Q: A tryptophan sits on a helix at the site in question, on an antibiotic biosynthesis monooxygenase from Sphingomonadaceae. The target reads: MHEKLIEHSHIVIKDGQAERYIELFPTFRDIFFSHPGAVSLRLLRDKAVENAFVCAMEWESAASKQLLIKSPEIKAWMEIFWPLVGNEKNSYFEDVG

The starting antibody Fv reads: VH: QVQLQQSGGGSVKPGGSLKLSCSASGFTYKTYIDSWVRQTPEKRLEWVASMLVGGIIRYPDTVKGRFTISRDTVKNIVYLQMSSLRSEDTAMYYCVREVKYDEYWGQGTTVTVSS VL: DVLLTQTPLSLPVSLGEQASISCRSSQSLLSGSSFYYFEWYLQKPGQSPKLLIYKDGGRASGVPDRFSGSGSGTDFTLKISRVEAEDLGIYYCFQYFPGYATFGGGTKLEIK

In silico complex, binder last:
Amino acid sequence: MHEKLIEHSHIVIKDGQAERYIELFPTFRDIFFSHPGAVSLRLLRDKAVENAFVCAMEWESAASKQLLIKSPEIKAWMEIFWPLVGNEKNSYFEDVG
Amino acid sequence: QVQLQQSGGGSVKPGGSLKLSCSASGFTYKTYIDSWVRQTPEKRLEWVASMLVGGIIRYPDTVKGRFTISRDTVKNIVYLQMSSLRSEDTAMYYCVREVKYDEYWGQGTTVTVSS
Amino acid sequence: DVLLTQTPLSLPVSLGEQASISCRSSQSLLSGSSFYYFEWYLQKPGQSPKLLIYKDGGRASGVPDRFSGSGSGTDFTLKISRVEAEDLGIYYCFQYFPGYATFGGGTKLEIK
């Protein structure tokens, strides 16, 4: 039995950069699904808070996430992504249904 | 068998130049990061250059403008061109390649900068 | 620049004892959530440094399970549950925050 990792990244993008982030997100999606143990990925835009997003990620395990975050592709993504970010925080979930 | 084989070190006076080479063999995966890391005589490790996926290049302020990382992708060689060398650049220089989920280090090349 | 301060500088141990090495960052290495760039390296005498622990505590290929990494924010710890002779050498912590990377000053693990 392995334990899924369910992670929501709560992102506030810098003013004027939200559409740029949306445009770039397919690059992250391609990286995410190219690594073993990637289960699901969604980018959700908050309807009430300007520039606020949730990137909802699921891996088969924490080990699957560790492979992704070690990768050369993610390091390059972070050089593109991080300048757009004003704030980022995570929530972690257990699947109870 | 993946391997990083280094050459090009030596002794030089302050203000001089050297070009270090790192020959990569046995690597079949097409995306990777190449970096240079140096170890001072005091055993401190210092990152000095990276070439990331997509051609993104980074240097710390201590060497920016003096050191240049480059590649010959046909010959599979990674270079570090060093200019305006100072005594504090004296170190063992390692090339490092990150590929897939692994990290490989060359054997090291000594650079000595002294009057 | 992010400074990493390792303690102790030298750690004498007897074989079979637990060892604990600390690294403190001058600023938080949490970028919120997903990308926590902190690693541990071991350099044995006459060898190049080798990666031991990925960020979030993952062990590199071939690293025994007696090695574990923990910590958050600015304070990180490497533990060796039962030290063996092959574990001796200099341990370095390492951070890569986008744009810049630094190593700690090193901790020498040696026989008492």

How do they meet?

A: Every structure and binding effect here comes from computation, not experiment. Numbering is sequential along each chain; binder residues carry VH or VL, and all others are the target's. That tryptophan, W82, lies against VL loops, while K70, K75 and E79 form salt bridges with the binder.

Q: Round 1 combines VH I56->H, VH E98->D, VL G58->V and VL F97->G. What happens?

A: The predicted effect is strongly negative, with no reliable pose. Originally VH I56 touches E79, VH E98 pairs with K75, and VL F97 rests on W82. Shortening the acid or removing the ring could hurt, but no change is isolated.

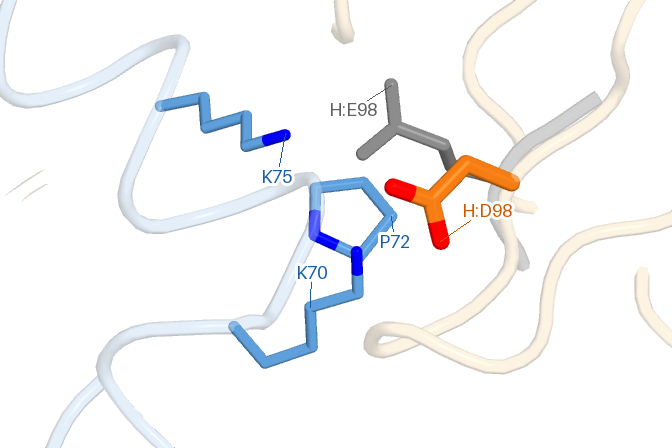
VH E98->D overlaid on the earlier pose near K70, P72 and K75, with the old side chain gray, the new orange and target residues blue. Throughout, dashed lines are the polar contacts of just the one model drawn; the description keeps to bonds found in a majority of the models.

Q: Round 2 tries VH I56->W alone.

A: It is a far poorer predicted binder. Isoleucine packs against E79 from CDR-H2; with tryptophan, the complex cannot be modelled confidently. The indole may be too bulky here.

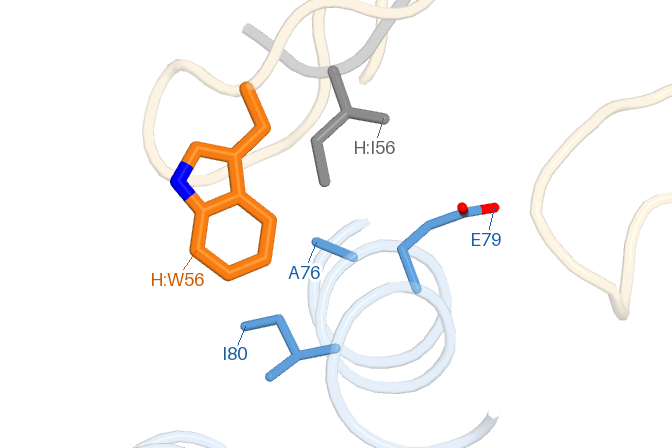
VH I56->W near A76, E79 and I80.

Q: And VH I33->W in round 3?

A: That is predicted to be harmful. Both side chains reach P72 and K75 from CDR-H1, and VH L52 gains A76. The contacts don't explain the loss, though crowding might.

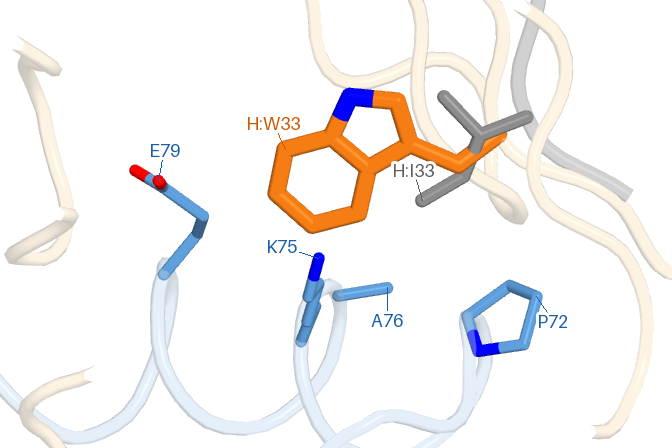
VH I33->W near P72, K75, A76 and E79.

Q: What does VH L52->D do in round 4?

A: Its predicted effect is sharply negative. Leucine lies against E79, whereas aspartate yields no trustworthy pose. Repulsion between the two acids is a plausible cause.

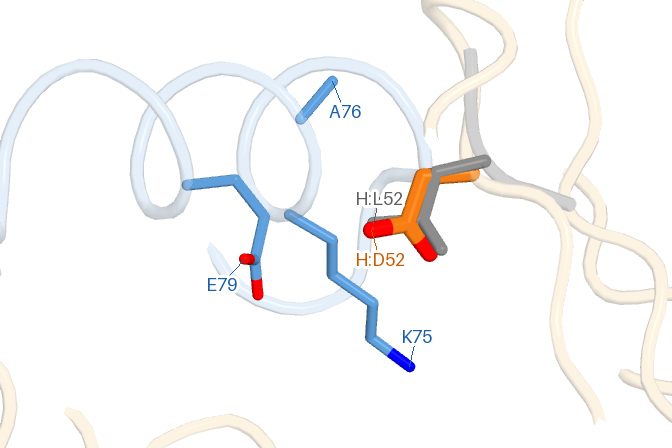
VH L52->D overlaid on the earlier pose near K75, A76 and E79.

Q: Round 5 makes VL G58->I.

A: The change is predicted to be harmless but no improvement, so the starting design remains the incumbent. Glycine in CDR-L2 only grazes Q66; isoleucine packs against it, apparently to little benefit.

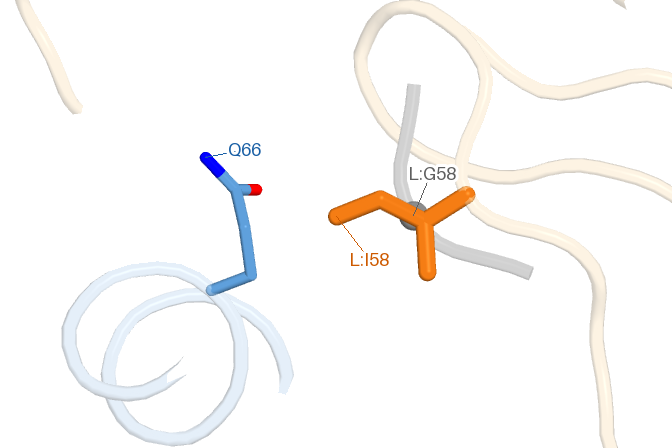
VL G58->I beside Q66.

Q: How about VL Y37->S in round 6?

A: This is a better predicted binder and becomes the incumbent. The CDR-L1 tyrosine merely brushes I69, I74, K75 and M78, and serine brushes I69 and K75. The larger shift is nearby: VL F35 gains M57, W59 and K65, though it and VL K55 stop packing against I69. Removing the tyrosine ring may let VL F35 settle deeper into a largely hydrophobic pocket.

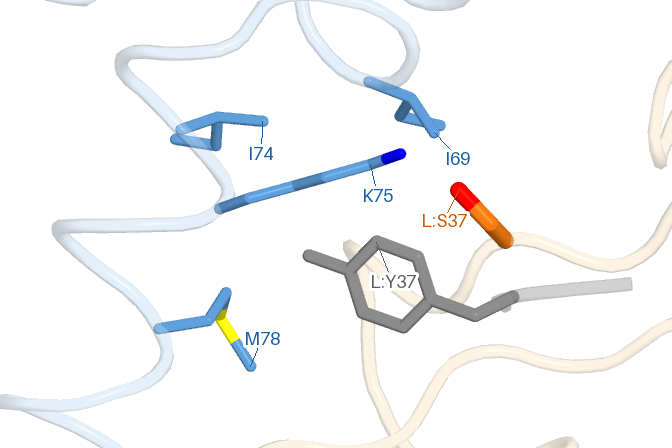
VL Y37->S near I69, I74, K75 and M78.

Q: Round 7 brings VH Y32->P.

A: The predicted effect is negative. Either residue scarcely meets P72, and neighboring VH Y29 and VH T31 actually gain hydrogen bonds to E73. The contacts leave the decline unexplained; proline may strain CDR-H1.

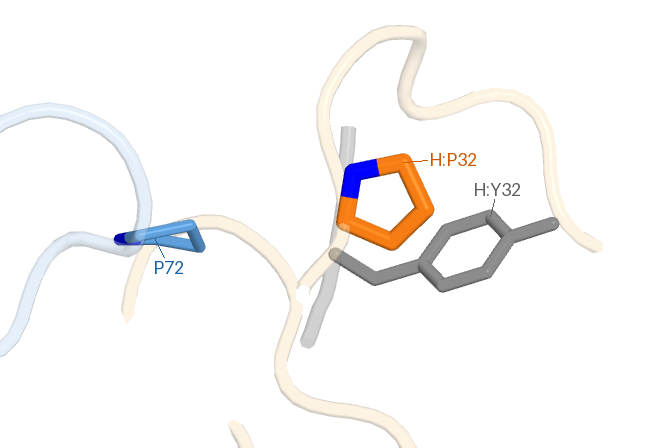
VH Y32->P beside P72.

Q: What about VH I33->V in round 8?

A: It is predicted to be harmless, without displacing the incumbent. Valine keeps P72 and gives up K75. Considering tryptophan's result too, a compact branched side chain seems sufficient.

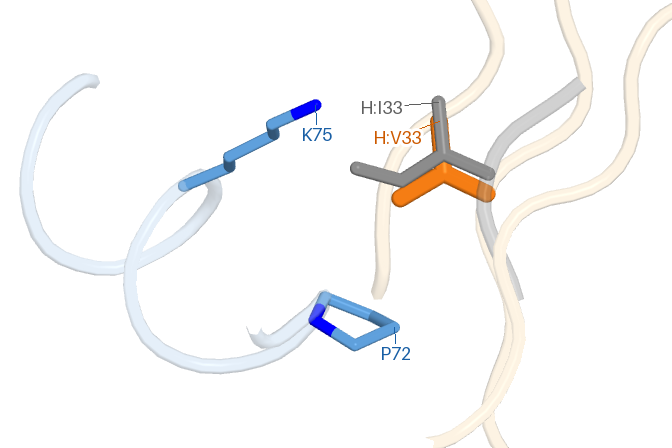
VH I33->V near P72 and K75.

Q: Round 9 joins VH T31->D, VH L52->Y, VH K100->I and VL Y96->W.

A: The result is a poorer predicted binder, in a different pose. VH D31 and VH I100 reach the loop at P36, which their predecessors did not. VH position 52 moves from K75 to K70. VL W96 meets I69 and K70, abandoning tyrosine's hydrogen bonds to E79 and the K75 backbone. With the pose shifted, this says little about any single change.

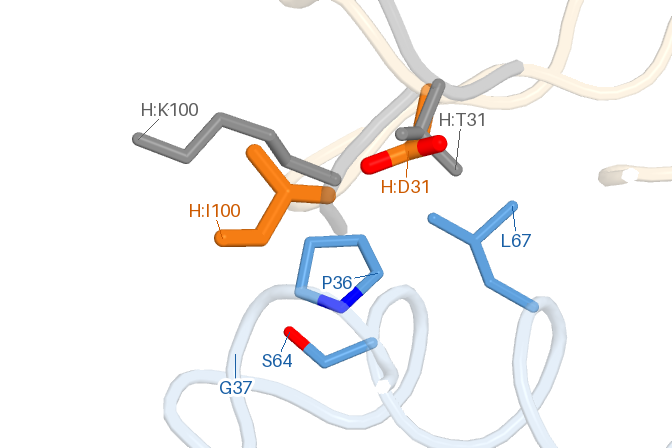
VH K100->I and VH T31->D near P36, G37, S64 and L67, with the old binder overlaid on the new pose.

Q: Round 10 has VH Y32->F, VH Y101->D, VL S33->F and VL F35->Q.

A: Together they are predicted to be very harmful. VL F33 leaves serine's spot by W82 and reaches F28, M57, W77 and F81, but VL Q35 gives up the pocket packing. VH D101 loses tyrosine's hydrogen bond to H35 and its packing against H35 and L67, and the salt bridge from VH E103 to K70 goes too. The new aromatic contacts apparently cannot offset these losses.

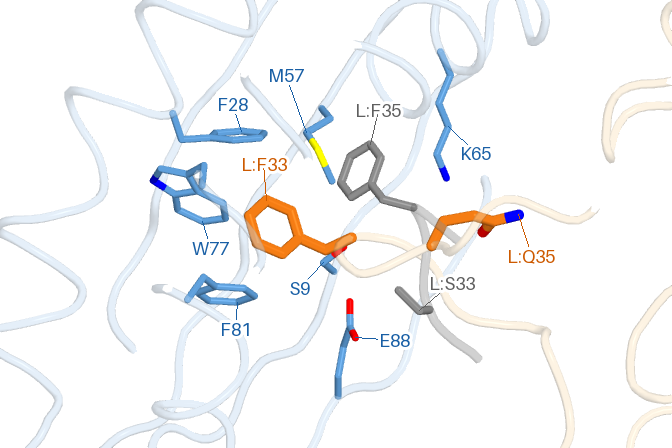
VL S33->F and VL F35->Q near F28, M57, K65, W77 and F81, with the old binder overlaid on the new pose.

Q: And round 11, VL S37->I?

A: The predicted effect is positive, making this the incumbent. Isoleucine packs against I69 and K75, which serine only skims, and VL F35 regains I69. A medium hydrophobic side chain seems to fill the space without tyrosine's bulk.

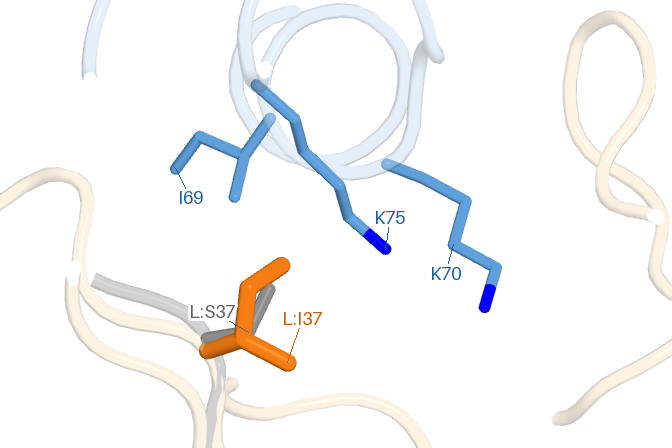
VL S37->I near I69, K70 and K75.

Q: Round 12 combines VH L52->Y, VH V53->P, VL D56->Y and VL G58->F.

A: The set is predicted to be helpful, and all four enter the incumbent. VH Y52 keeps leucine's contacts with K75 and E79, adds A76, and hydrogen-bonds to E79. VH P53 adds A76 to valine's P72. VL F58 covers A62, A63 and Q66, where glycine makes no lasting contact, while VL Y56 loosens aspartate's contact with Q66. Broader coverage of the helices may explain the gain, but credit cannot be divided.

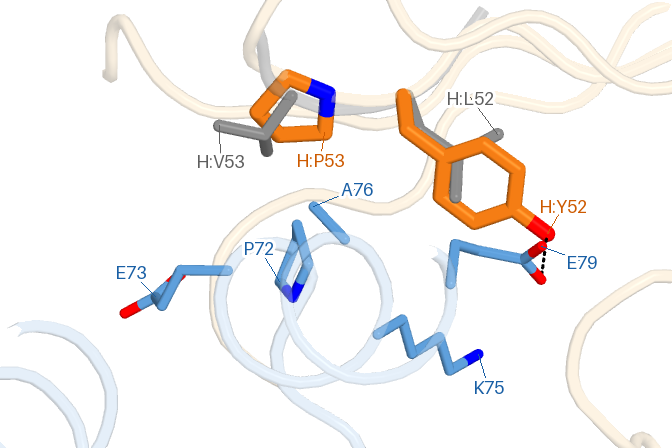
VH L52->Y and VH V53->P near P72, K75, A76 and E79.

Q: Round 13 tries VH Y32->E, VH Y52->W, VL Y96->W and VL P98->R.

A: This is a much poorer predicted binder. Both tyrosine hydroxyls that bond to E79 disappear, although VL W96 still packs there. VL R98 retains W82 but loses proline's contacts with M78 and E79, and VL S34 loses its hydrogen bonds to E7 and K65. A weakened network around E79 is one likely contributor.

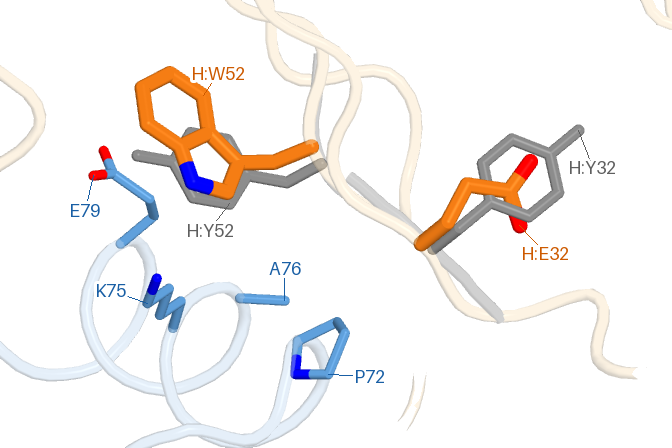
VH Y52->W and VH Y32->E near P72, K75, A76 and E79.

Q: What does VL F35->I do in round 14?

A: It is predicted to be harmful. Phenylalanine contacts F28, M57, W59, K65, L68, I69, I74 and M78; isoleucine reaches only M78 and W82. The VL S34 hydrogen bonds and the VH E103 salt bridge also vanish. Hydrophobicity alone seems insufficient without the ring's reach.

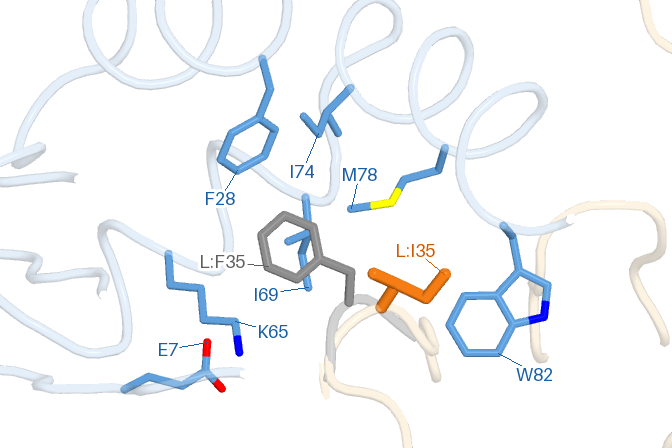
VL F35->I near F28, K65, I69, I74, M78 and W82.

Q: And VL F35->S in round 15?

A: The predicted effect is negative. Serine just skims M78, W82 and E88, and VL S34 again loses E7 and K65. The phenyl ring probably both fills the pocket and positions its loop.

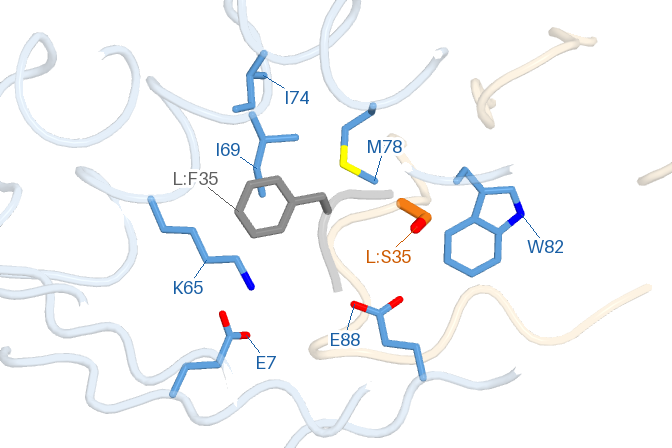
VL F35->S near E7, K65, M78, W82 and E88.

Q: Which design comes out best?

A: The round 12 incumbent, a far better predicted binder than the start, with a confidently modelled interface. It carries VH L52->Y, VH V53->P, VL Y37->I, VL D56->Y and VL G58->F: VH: QVQLQQSGGGSVKPGGSLKLSCSASGFTYKTYIDSWVRQTPEKRLEWVASMYPGGIIRYPDTVKGRFTISRDTVKNIVYLQMSSLRSEDTAMYYCVREVKYDEYWGQGTTVTVSS VL: DVLLTQTPLSLPVSLGEQASISCRSSQSLLSGSSFYIFEWYLQKPGQSPKLLIYKYGFRASGVPDRFSGSGSGTDFTLKISRVEAEDLGIYYCFQYFPGYATFGGGTKLEIK

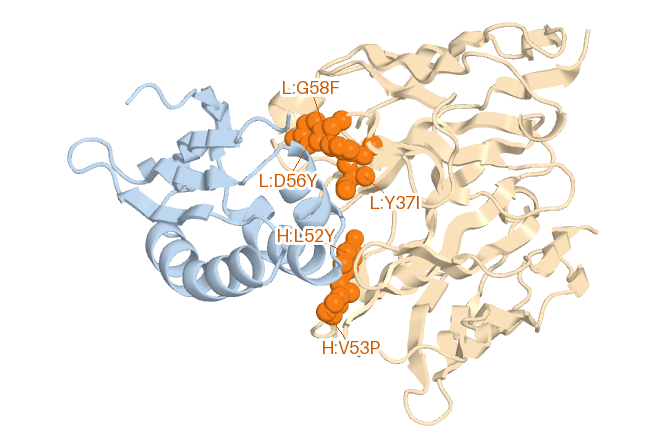
The final complex, target pale blue and binder pale orange, with side chains that differ from the start as orange spheres.

Q: So what does this target want?

A: The predictions favor phenylalanine at VL 35 in the pocket lined by F28, M57, W59 and M78, a medium hydrophobic residue at VL 37, and a compact branched one at VH 33 against P72. The best model surrounds E79 with hydrogen-bond donors, VH Y52, VH R58 and VL Y96, and meets K70 and K75 with the acids VH E98, VH E103 and VL E39. VH Y101 holds H35, VL P98 rests on W82, and VL F58 covers A62 and Q66, though these contributions are not tested singly. The predictions disfavor aspartate at VH 52 beside E79, tryptophan at VH 33 or VH 56, proline at VH 32, and smaller substitutes for VL F35.